# Reading a nanobody interface with a DUF397 protein

The starting design was a nanobody (VHH) that lay across a helical surface and a neighboring strand of its target, a DUF397 domain-containing protein from Cupriavidus. All structures here were modeled, and every verdict on binding was a prediction drawn from those models, not a measurement.

Target sequence: MTTLTIVHNGTSLQISGTYCRGYGDSHDEPGQDACFEVERITDSGVDVTHLHDMDEISDLALDAYLADAAFEAGQAADLKRDEVLA

Starting nanobody: EVQLVESGGGLVEAGGSLRLSCVASGLPIIAYSMAWFRQVPGQEREFVSHITPVRGRPYYADSVKGRFTISRDNAKNAMYLQMNELKPDDTAVYYCAADRLVSSDIPNPETYDFWGQGTQVTVSS

A model of the two together, with the target as the first chain:
């Protein structure tokens, strides 16, 4: 369960859900693109999941998840580099 | 310390082309919503283009669609704006900006945390 923040239609929303890793095609079945499966959307603590298009929010949440992952990877690399130089 | 440094501006005749660069230090541009804005003195900053973190999906203001192309080079930590078919109305100071939040909205300059100093683009008729 991962919680993310996005801005949608002027509102900051908190999105809870699960990242689904993508994988390639196999001989018998097509592969799957990475996705983010949204379970819950809150606006300042109020559940507003029923008010939103889940496919639209899922796509934005995937971007936010990937951005957070890329940011954390950069932070980890910086910390490792500092340890080596010390 | 985060720094965004624009370059590539200049004087060009109408119909010409320029390529702007924005080199970032102190932040990994792949993880940020990166944008170009422009400003004419006495007017508010105007959205030009932005590119999404990681997947790199581009978006453009209607006034530049088909003429401008945004891109980035993650290895150089740089973002670019290729400007073709330039018009006098494109004359402005162009800024690059960075924001951590992902948004479905038309980019508002007030949401961006980091800004470059700007590069002047002048298109003569």
């Amino acid at each position: 369960m991962t919680t993310l923040t996005i801005v949608h239609n002027g509102t900051s929303l908190q999105i809870s859900g699960t990242y689904c890793r993508g994988y390639g095609d196999s001989h018998d079945e097509p592969g799957q693109d990475a996705c983010f499966e949204v379970e819950r959307i809150t606006d300042s603590g109020v559940d507003v999941t029923h008010l939103h298009d889940m496919d639209e929010i899922s796509d934005l949440a995937l971007d936010a998840y990937l951005a957070d992952a890329a940011f954390e990877a950069g932070q980890a690399a910086d910390l490792k580099r500092d340890e080596v130089l010390a | 310390e985060v720094q965004l440094v624009e370059s590539g501006g200049g004087l060009v005749e109408a119909g010409g082309s320029l390529r702007l660069s924005c080199v970032a230090s102190g932040l990994p541009i792949i993880a940020y919503s990166m944008a170009w804005f422009r400003q004419v003195p006495g007017q508010e900053r105007e959205f030009v283009s932005h590119i999404t973190p990681v997947r790199g999906r581009p978006y453009y203001a209607d006034s530049v669609k088909g003429r401008f192309t945004i891109s980035r080079d993650n290895a150089k930590n740089a973002m670019y704006l290729q400007m073709n078919e330039l018009k006098p109305d494109d004359t402005a100071v162009y800024y690059c900006a960075a924001d951590r939040l992902v948004s479905s909205d038309i980019p508002n300059p007030e949401t961006y945390d980091f800004w470059g100093q700007g590069t002047q683009v002048t298109v003569s008729s």

Residues are numbered sequentially along each chain, not by an antibody scheme. In CDR1, Ala31 rested on target Ala70 and Phe71, and Tyr32 also met Phe71. In CDR2, Pro53 touched target Ala67 and Val54 touched target Leu66. Binder Arg55 and Arg57 formed salt bridges with target Asp59 and Asp63, while Arg55 also hydrogen-bonded to the Asp59 backbone and lay against target Leu62 and Leu66.

CDR3 spanned both surfaces. Its Arg100 paired with target Asp68 and leaned on Phe71, and its Leu101 touched target Val7. Binder Val102, Ser103 and Ser104 all hydrogen-bonded to the Val7 backbone. Val102 also nestled against target Asp63 and Ala64, while Ser104 bonded to target His8 and touched Leu60. Binder Asp105 hydrogen-bonded to the backbone of the target loop at Asn9 and Gly10.

## CDR3 along the target strand

The first design, p.Thr52Glu + p.Leu101Tyr + p.Asp105Thr, was expected to be a far weaker binder than the start. It could not be placed reliably, so its contacts were unknown. Binder Thr52 had grazed target Asp63, where a glutamate might be repelled, and threonine may not have reproduced the loop hydrogen bonds of Asp105.

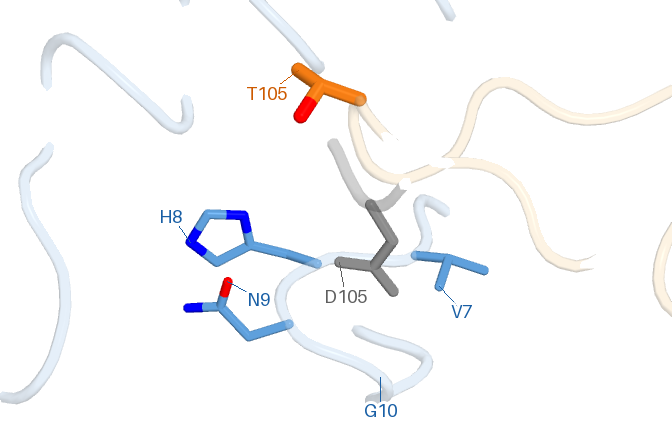
The p.Asp105Thr substitution, laid onto the earlier pose, with the old side chain gray, the new one orange and target Val7 to Gly10 blue. These views use one predicted model apiece and draw its polar contacts as dashes; the description keeps to bonds found in a majority of the models.

For p.Val54Glu + p.Leu101Tyr + p.Ser104Trp, the predicted effect was strongly negative. No dependable complex emerged. Tryptophan may have been too large for the serine's place between target His8 and Leu60, and glutamate put a charge where valine had met the nonpolar target Leu66.

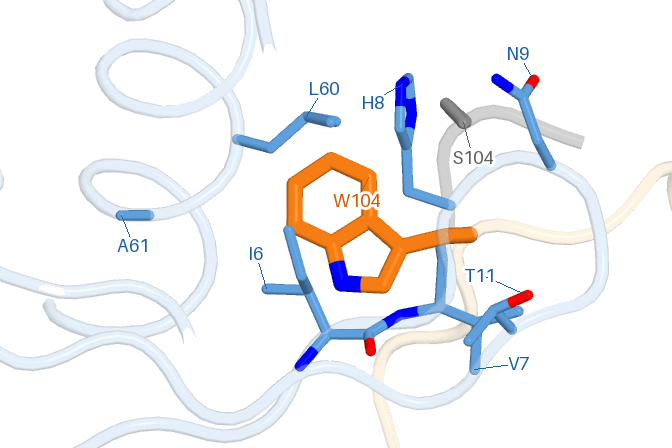
The p.Ser104Trp substitution, overlaid on the earlier pose near target Val7, His8 and Leu60.

The combination p.Arg55His + p.Ser103Phe + p.Ser104Asp was predicted to impair binding severely. Its position on the target was uncertain. Histidine, shorter than arginine and mostly uncharged, probably could not keep the salt bridges to target Asp59 and Asp63, and both serines along the target strand were replaced at the same time.

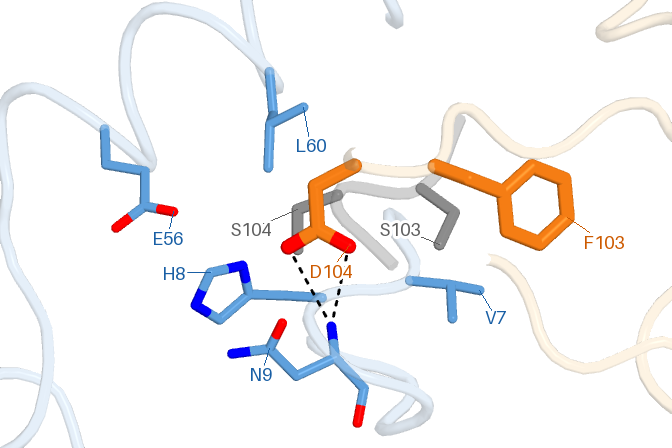
The p.Ser104Asp and p.Ser103Phe substitutions beside target Val7, His8 and Leu60.

Next, p.Ala31Gly + p.Leu101Gly + p.Ser104Asn was computed to be highly unfavorable, and gave no trustworthy arrangement. The glycines removed side chains that had touched target Ala70, Phe71 and Val7. Glycine also makes a loop more flexible, which can raise the cost of ordering it, while asparagine may have fitted poorly beside target His8.

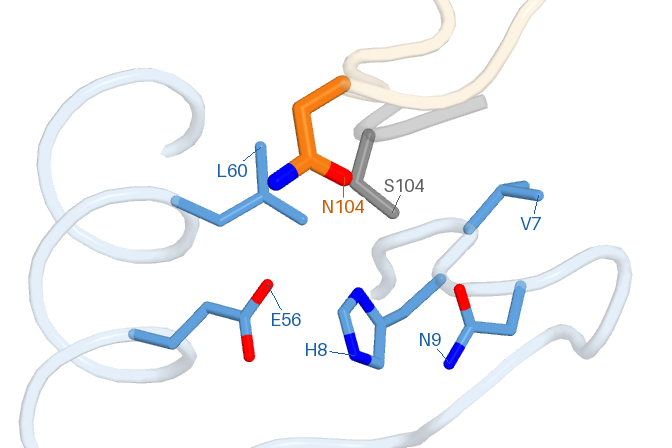
The p.Ser104Asn substitution with target Val7, His8, Asn9 and Leu60.

With p.Pro53Val + p.Arg57Ser + p.Asp105Tyr, the nanobody was expected to be a much weaker binder. Its placement was unresolved, leaving only the old contacts as a guide. It gave up a rigid proline against target Ala67, a positive charge near Asp59 and Asp63, and a carboxylate at the target loop, any of which could have mattered.

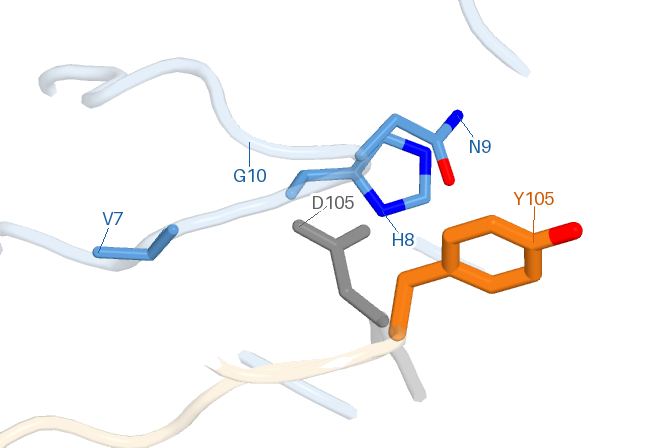
The p.Asp105Tyr substitution next to target Val7, His8, Asn9 and Gly10.

## CDR2 at the acidic patch, CDR3 at the loop

The design p.Arg57Lys + p.Pro58Thr + p.Glu110Ala was predicted to improve binding. Lysine kept the salt bridges to target Asp59 and Asp63, as suited another long, positive side chain. Binder positions 58 and 110 had no lasting contact with the target before or after, so the contacts did not explain the gain. All three substitutions were carried forward in the best design so far.

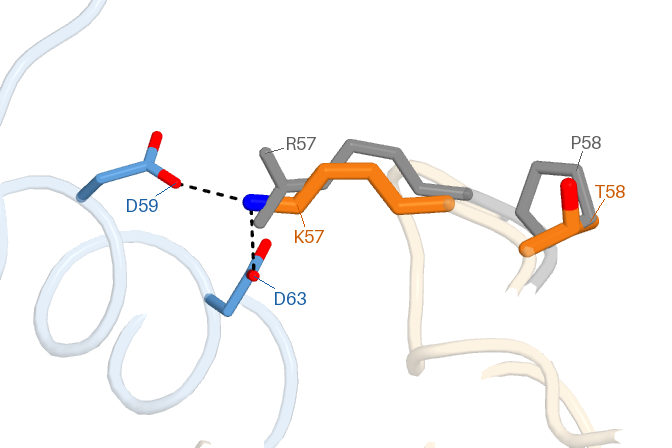
The p.Arg57Lys and p.Pro58Thr substitutions with target Asp59 and Asp63.

Against that design, the predicted effect of p.Lys57Arg + p.Thr58Pro + p.Asp105Glu was negative. The restored arginine paired with target Asp59 but not Asp63, and Glu105 lost the aspartate's hold on target Asn9 and Gly10. Glutamate has the same charge on a longer chain, which suggested that reach mattered at this loop, although the two reversions may have shared the cost.

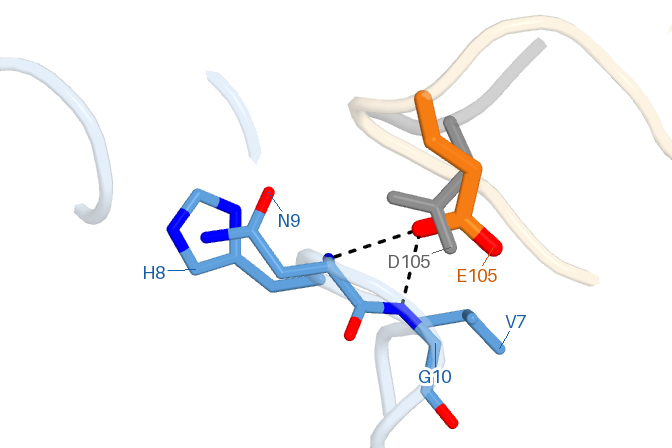
The p.Asp105Glu substitution near target Asn9 and Gly10.

The set p.Val54Thr + p.Ser104Arg + p.Asp105Asn was predicted to be strongly deleterious, with no convincing fit to the target. Arginine may have crowded the site by target His8. Asparagine kept roughly the shape of aspartate but lacked its charge, perhaps making it a poorer partner for the target loop's backbone.

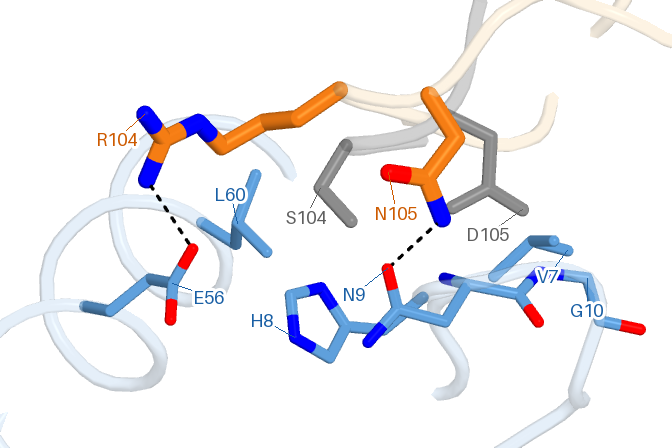
The p.Asp105Asn and p.Ser104Arg substitutions with target His8, Asn9, Gly10 and Leu60.

## Between the strand and the helical surface

The design p.Ala31Val + p.Val102Pro + p.Ser104Asn was computed to be very unfavorable. The model left its binding mode in doubt. Binder Val102 had bonded to target Val7 through its main chain, and proline, which lacks an amide hydrogen and restricts backbone angles, could have disrupted that pairing. Its effect could not be separated from those of the other substitutions.

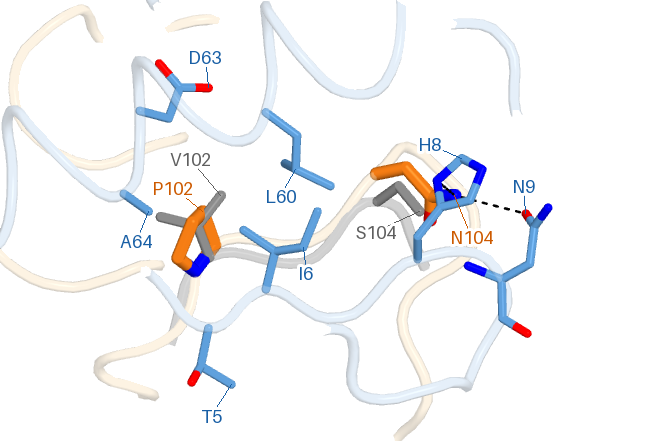
The p.Val102Pro and p.Ser104Asn substitutions among target His8, Leu60, Asp63 and Ala64.

For p.Leu101Val + p.Pro107Arg + p.Asn108Asp, the predicted effect was positive. Where leucine had touched target Val7, valine touched Ile6 as well, and binder Val102 gained contact with target Leu60. Valine favors an extended backbone and may have settled CDR3 against the strand. Binder positions 107 and 108 made no steady target contact in either form, but could have influenced loop shape. This became the best design so far, with all three substitutions kept.

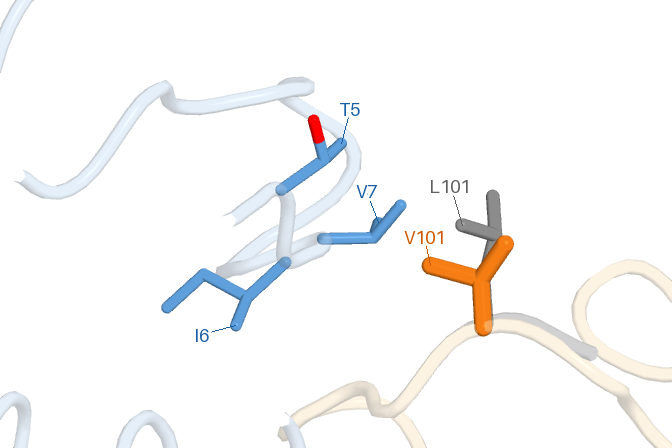
The p.Leu101Val substitution alongside target Thr5, Ile6 and Val7.

Built on it, p.Thr52Ser + p.Val54Thr + p.Asp105Leu was expected to be a far weaker binder. Ser52 still only brushed target Asp63, Thr54 still met target Leu66, and binder Pro28 gained contact with target Phe71. Leu105 stayed against target Asn9 but lost the hydrogen bonds to the Asn9 and Gly10 backbone. That loss was the likeliest cause, since a hydrocarbon side chain can cover polar groups without satisfying them.

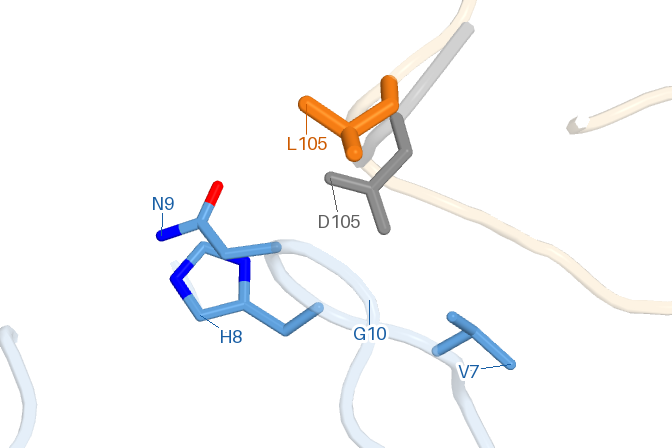
The p.Asp105Leu substitution beside target His8, Asn9 and Gly10.

The substitutions p.Val54Gly + p.Ser103Leu + p.Ser104Gly were predicted to impair binding greatly, and yielded no reliable structure of the complex. Glycine removed the valine side chain that had met target Leu66 and the serine hydroxyl beside target His8. Leucine added bulk near target Val7 but could offer no side-chain hydrogen bond.

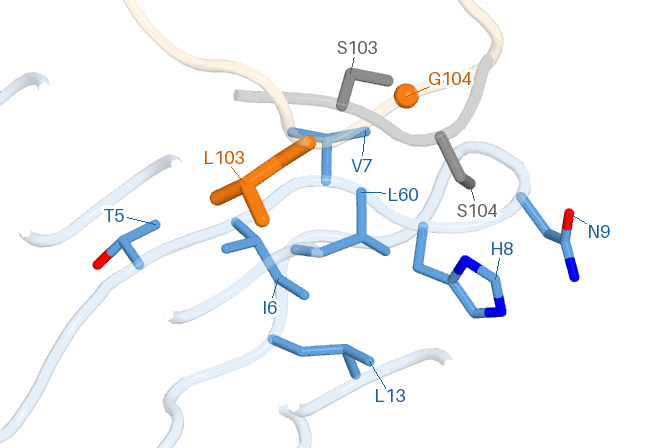
The p.Ser104Gly and p.Ser103Leu substitutions, laid onto the earlier pose by target Val7, His8 and Leu60.

A large negative effect was predicted for p.Ala31Asn + p.Val102Ala + p.Asp105Thr. Its new contacts could not be established. Alanine would probably fill less of the space that Val102 had occupied against target Leu60, Asp63 and Ala64. Asparagine brought a polar group toward target Phe71, and threonine again replaced the carboxylate at the loop.

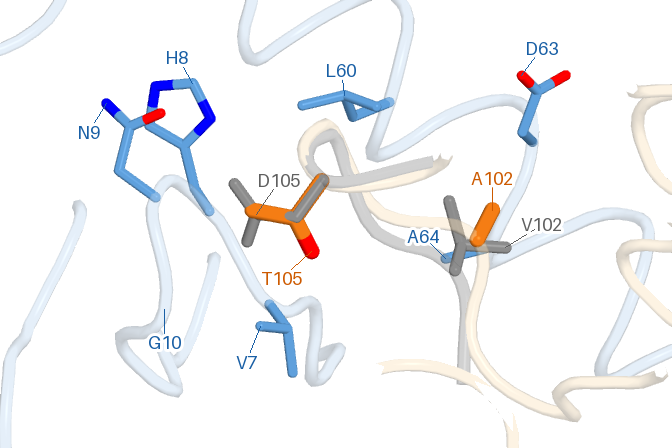
The p.Val102Ala and p.Asp105Thr substitutions, overlaid on the earlier pose with target Val7, Asn9, Leu60 and Ala64.

The design p.Thr52Gly + p.Val101Arg + p.Asp113Ser was predicted to be beneficial. Gly52 gave up a marginal contact with target Asp63, Arg101 touched target Val7 but no longer Ile6, and binder position 113 remained without a stable contact. Binder Pro28 gained contact with target Phe71, though that had also occurred in an unfavorable design. The contacts thus offered little explanation; a more positive overall charge may have suited this acidic target. All three substitutions passed into the best design so far.

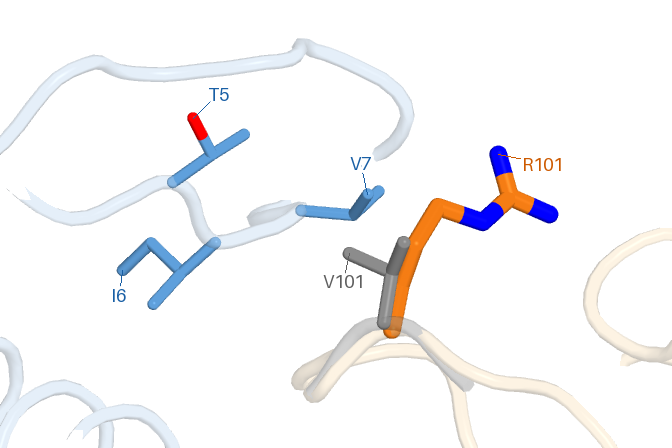
The p.Val101Arg substitution with target Thr5, Ile6 and Val7.

From there, p.Pro53Ser + p.Ser104Ala + p.Asp105Asn was computed to be strongly unfavorable, and could not be positioned with confidence. Binder Ser104 had been hydrogen-bonding to target Val7, His8 and, by this stage, the Asn9 backbone. Removing its hydroxyl along with the neighboring charge may have undone that network, while serine may have loosened CDR2 at target Ala67.

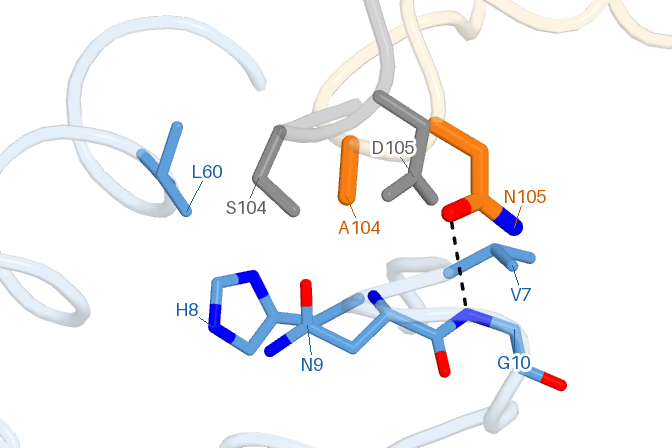
The p.Ser104Ala and p.Asp105Asn substitutions near target Val7, His8, Asn9 and Gly10.

## The helical face and its borders

The combination p.Tyr32Trp + p.Pro53Ala + p.Arg55Tyr was predicted to be highly deleterious. Trp32, despite its larger ring, only skimmed target Phe71, while Ala53 kept the contact with target Ala67. Tyr55 still met target Leu66 but lost the arginine's salt bridges, its backbone hydrogen bond and its contact with target Leu62. Binder Lys57 also lost its bridge to target Asp59, so leaving the acidic patch unpaired was a plausible cause.

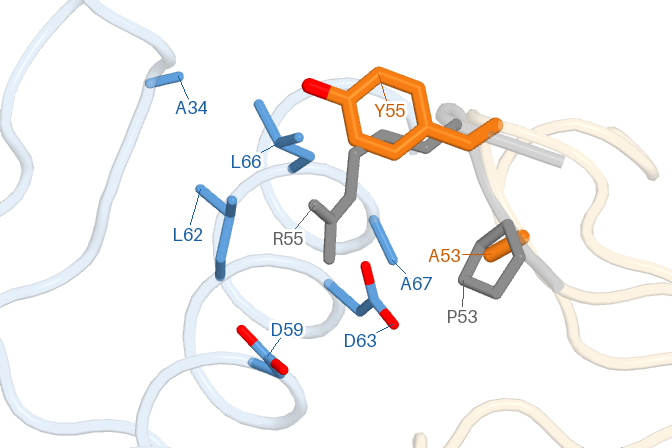
The p.Arg55Tyr and p.Pro53Ala substitutions with target Asp59, Asp63, Leu66 and Ala67.

With p.Ala31Ile + p.Lys57Tyr + p.Ser103Leu, a much weaker binder was expected. No credible placement was found. Isoleucine may have been too bulky against target Ala70 and Phe71, tyrosine could not form the lysine's salt bridge to target Asp59, and leucine removed the hydroxyl beside target Val7.

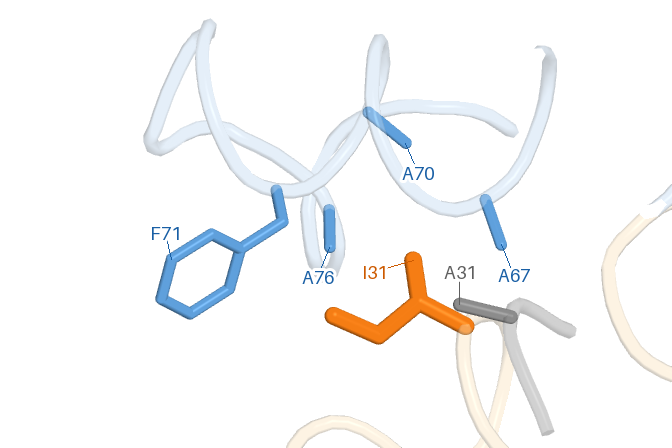
The p.Ala31Ile substitution near target Ala67, Ala70 and Phe71.

The reversions p.Lys57Arg + p.Thr58Pro + p.Arg101Leu were predicted to be roughly neutral. Arg57 paired with target Asp59 and Asp63, whereas the lysine had by then reached only Asp59. Leu101 kept the contact with target Val7, and binder Pro28 lost its contact with target Phe71. These shifts may have offset each other or mattered little, and the reversions were not kept.

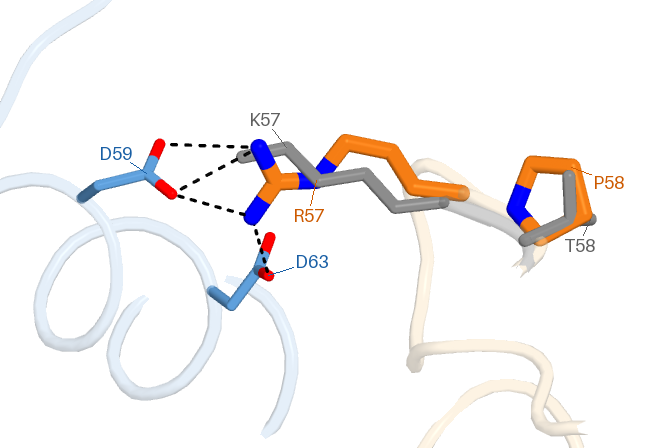
The p.Lys57Arg and p.Thr58Pro substitutions beside target Asp59 and Asp63.

The design p.Pro28Trp + p.Val102Lys + p.Ser103Met was predicted to impair binding severely. Trp28 touched target Gly74 instead of Phe71. Lys102 merely rested on target Val7, while Met103 took over the main-chain bond to Val7 and lay against target Ile6, Leu60 and Ala64. Binder Ser104 gained a hydrogen bond to target Asn9, but binder Arg101 lost Val7 and Asp105 lost its bond to the Asn9 backbone. CDR3 appeared to have slipped along the strand, perhaps because methionine suited the valine's largely nonpolar site better than lysine did.

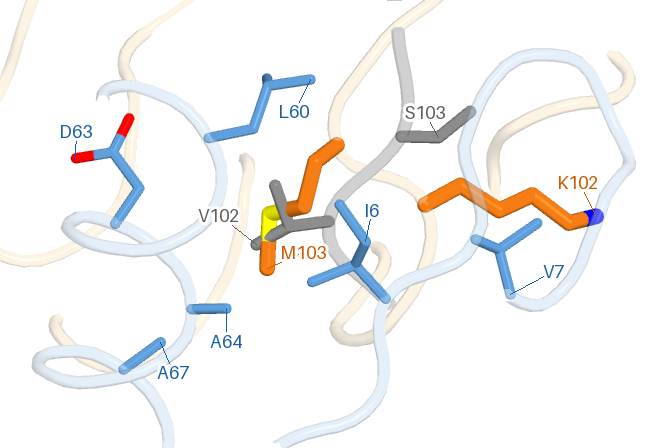
The p.Val102Lys and p.Ser103Met substitutions among target Ile6, Val7, Leu60 and Ala64.

## The whole interface

The best design overall was the one produced by p.Thr52Gly + p.Val101Arg + p.Asp113Ser. Relative to the start, it carried p.Thr52Gly + p.Arg57Lys + p.Pro58Thr + p.Leu101Arg + p.Pro107Arg + p.Asn108Asp + p.Glu110Ala + p.Asp113Ser. It was expected to be a far stronger binder, and its interface was modeled with confidence.

Final nanobody: EVQLVESGGGLVEAGGSLRLSCVASGLPIIAYSMAWFRQVPGQEREFVSHIGPVRGKTYYADSVKGRFTISRDNAKNAMYLQMNELKPDDTAVYYCAADRRVSSDIRDPATYSFWGQGTQVTVSS

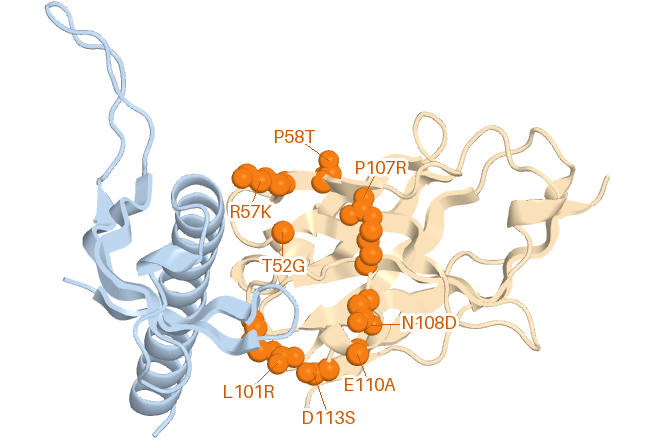
The whole final complex, with the target pale blue, the binder pale orange and side chains that differ from the start as orange spheres.

The predictions favored preserving binder residues 102 to 105 along the target's strand and loop: a compact hydrophobic valine at 102, small hydroxyl-bearing serines at 103 and 104, and a short carboxylate at 105. Every design that altered this stretch was computed to be unfavorable, although substitutions always came in groups and none was tested alone.

On the helical face, the predictions favored positive side chains opposite target Asp59 and Asp63, with arginine at binder position 55 and lysine or arginine at 57. Binder Arg100, which was never varied, paired with target Asp68. The favored designs also kept Ala31, Tyr32, Pro53 and Val54 against the nonpolar target residues Leu66, Ala67, Ala70 and Phe71.

Room for change lay at binder position 101, which accommodated leucine, valine or arginine, and at positions with little or no target contact. The predictions favored working at those margins while avoiding bulk or lost hydroxyls at 103 and 104, replacement of Val102 or Asp105, and loss of positive charge at the acidic patch.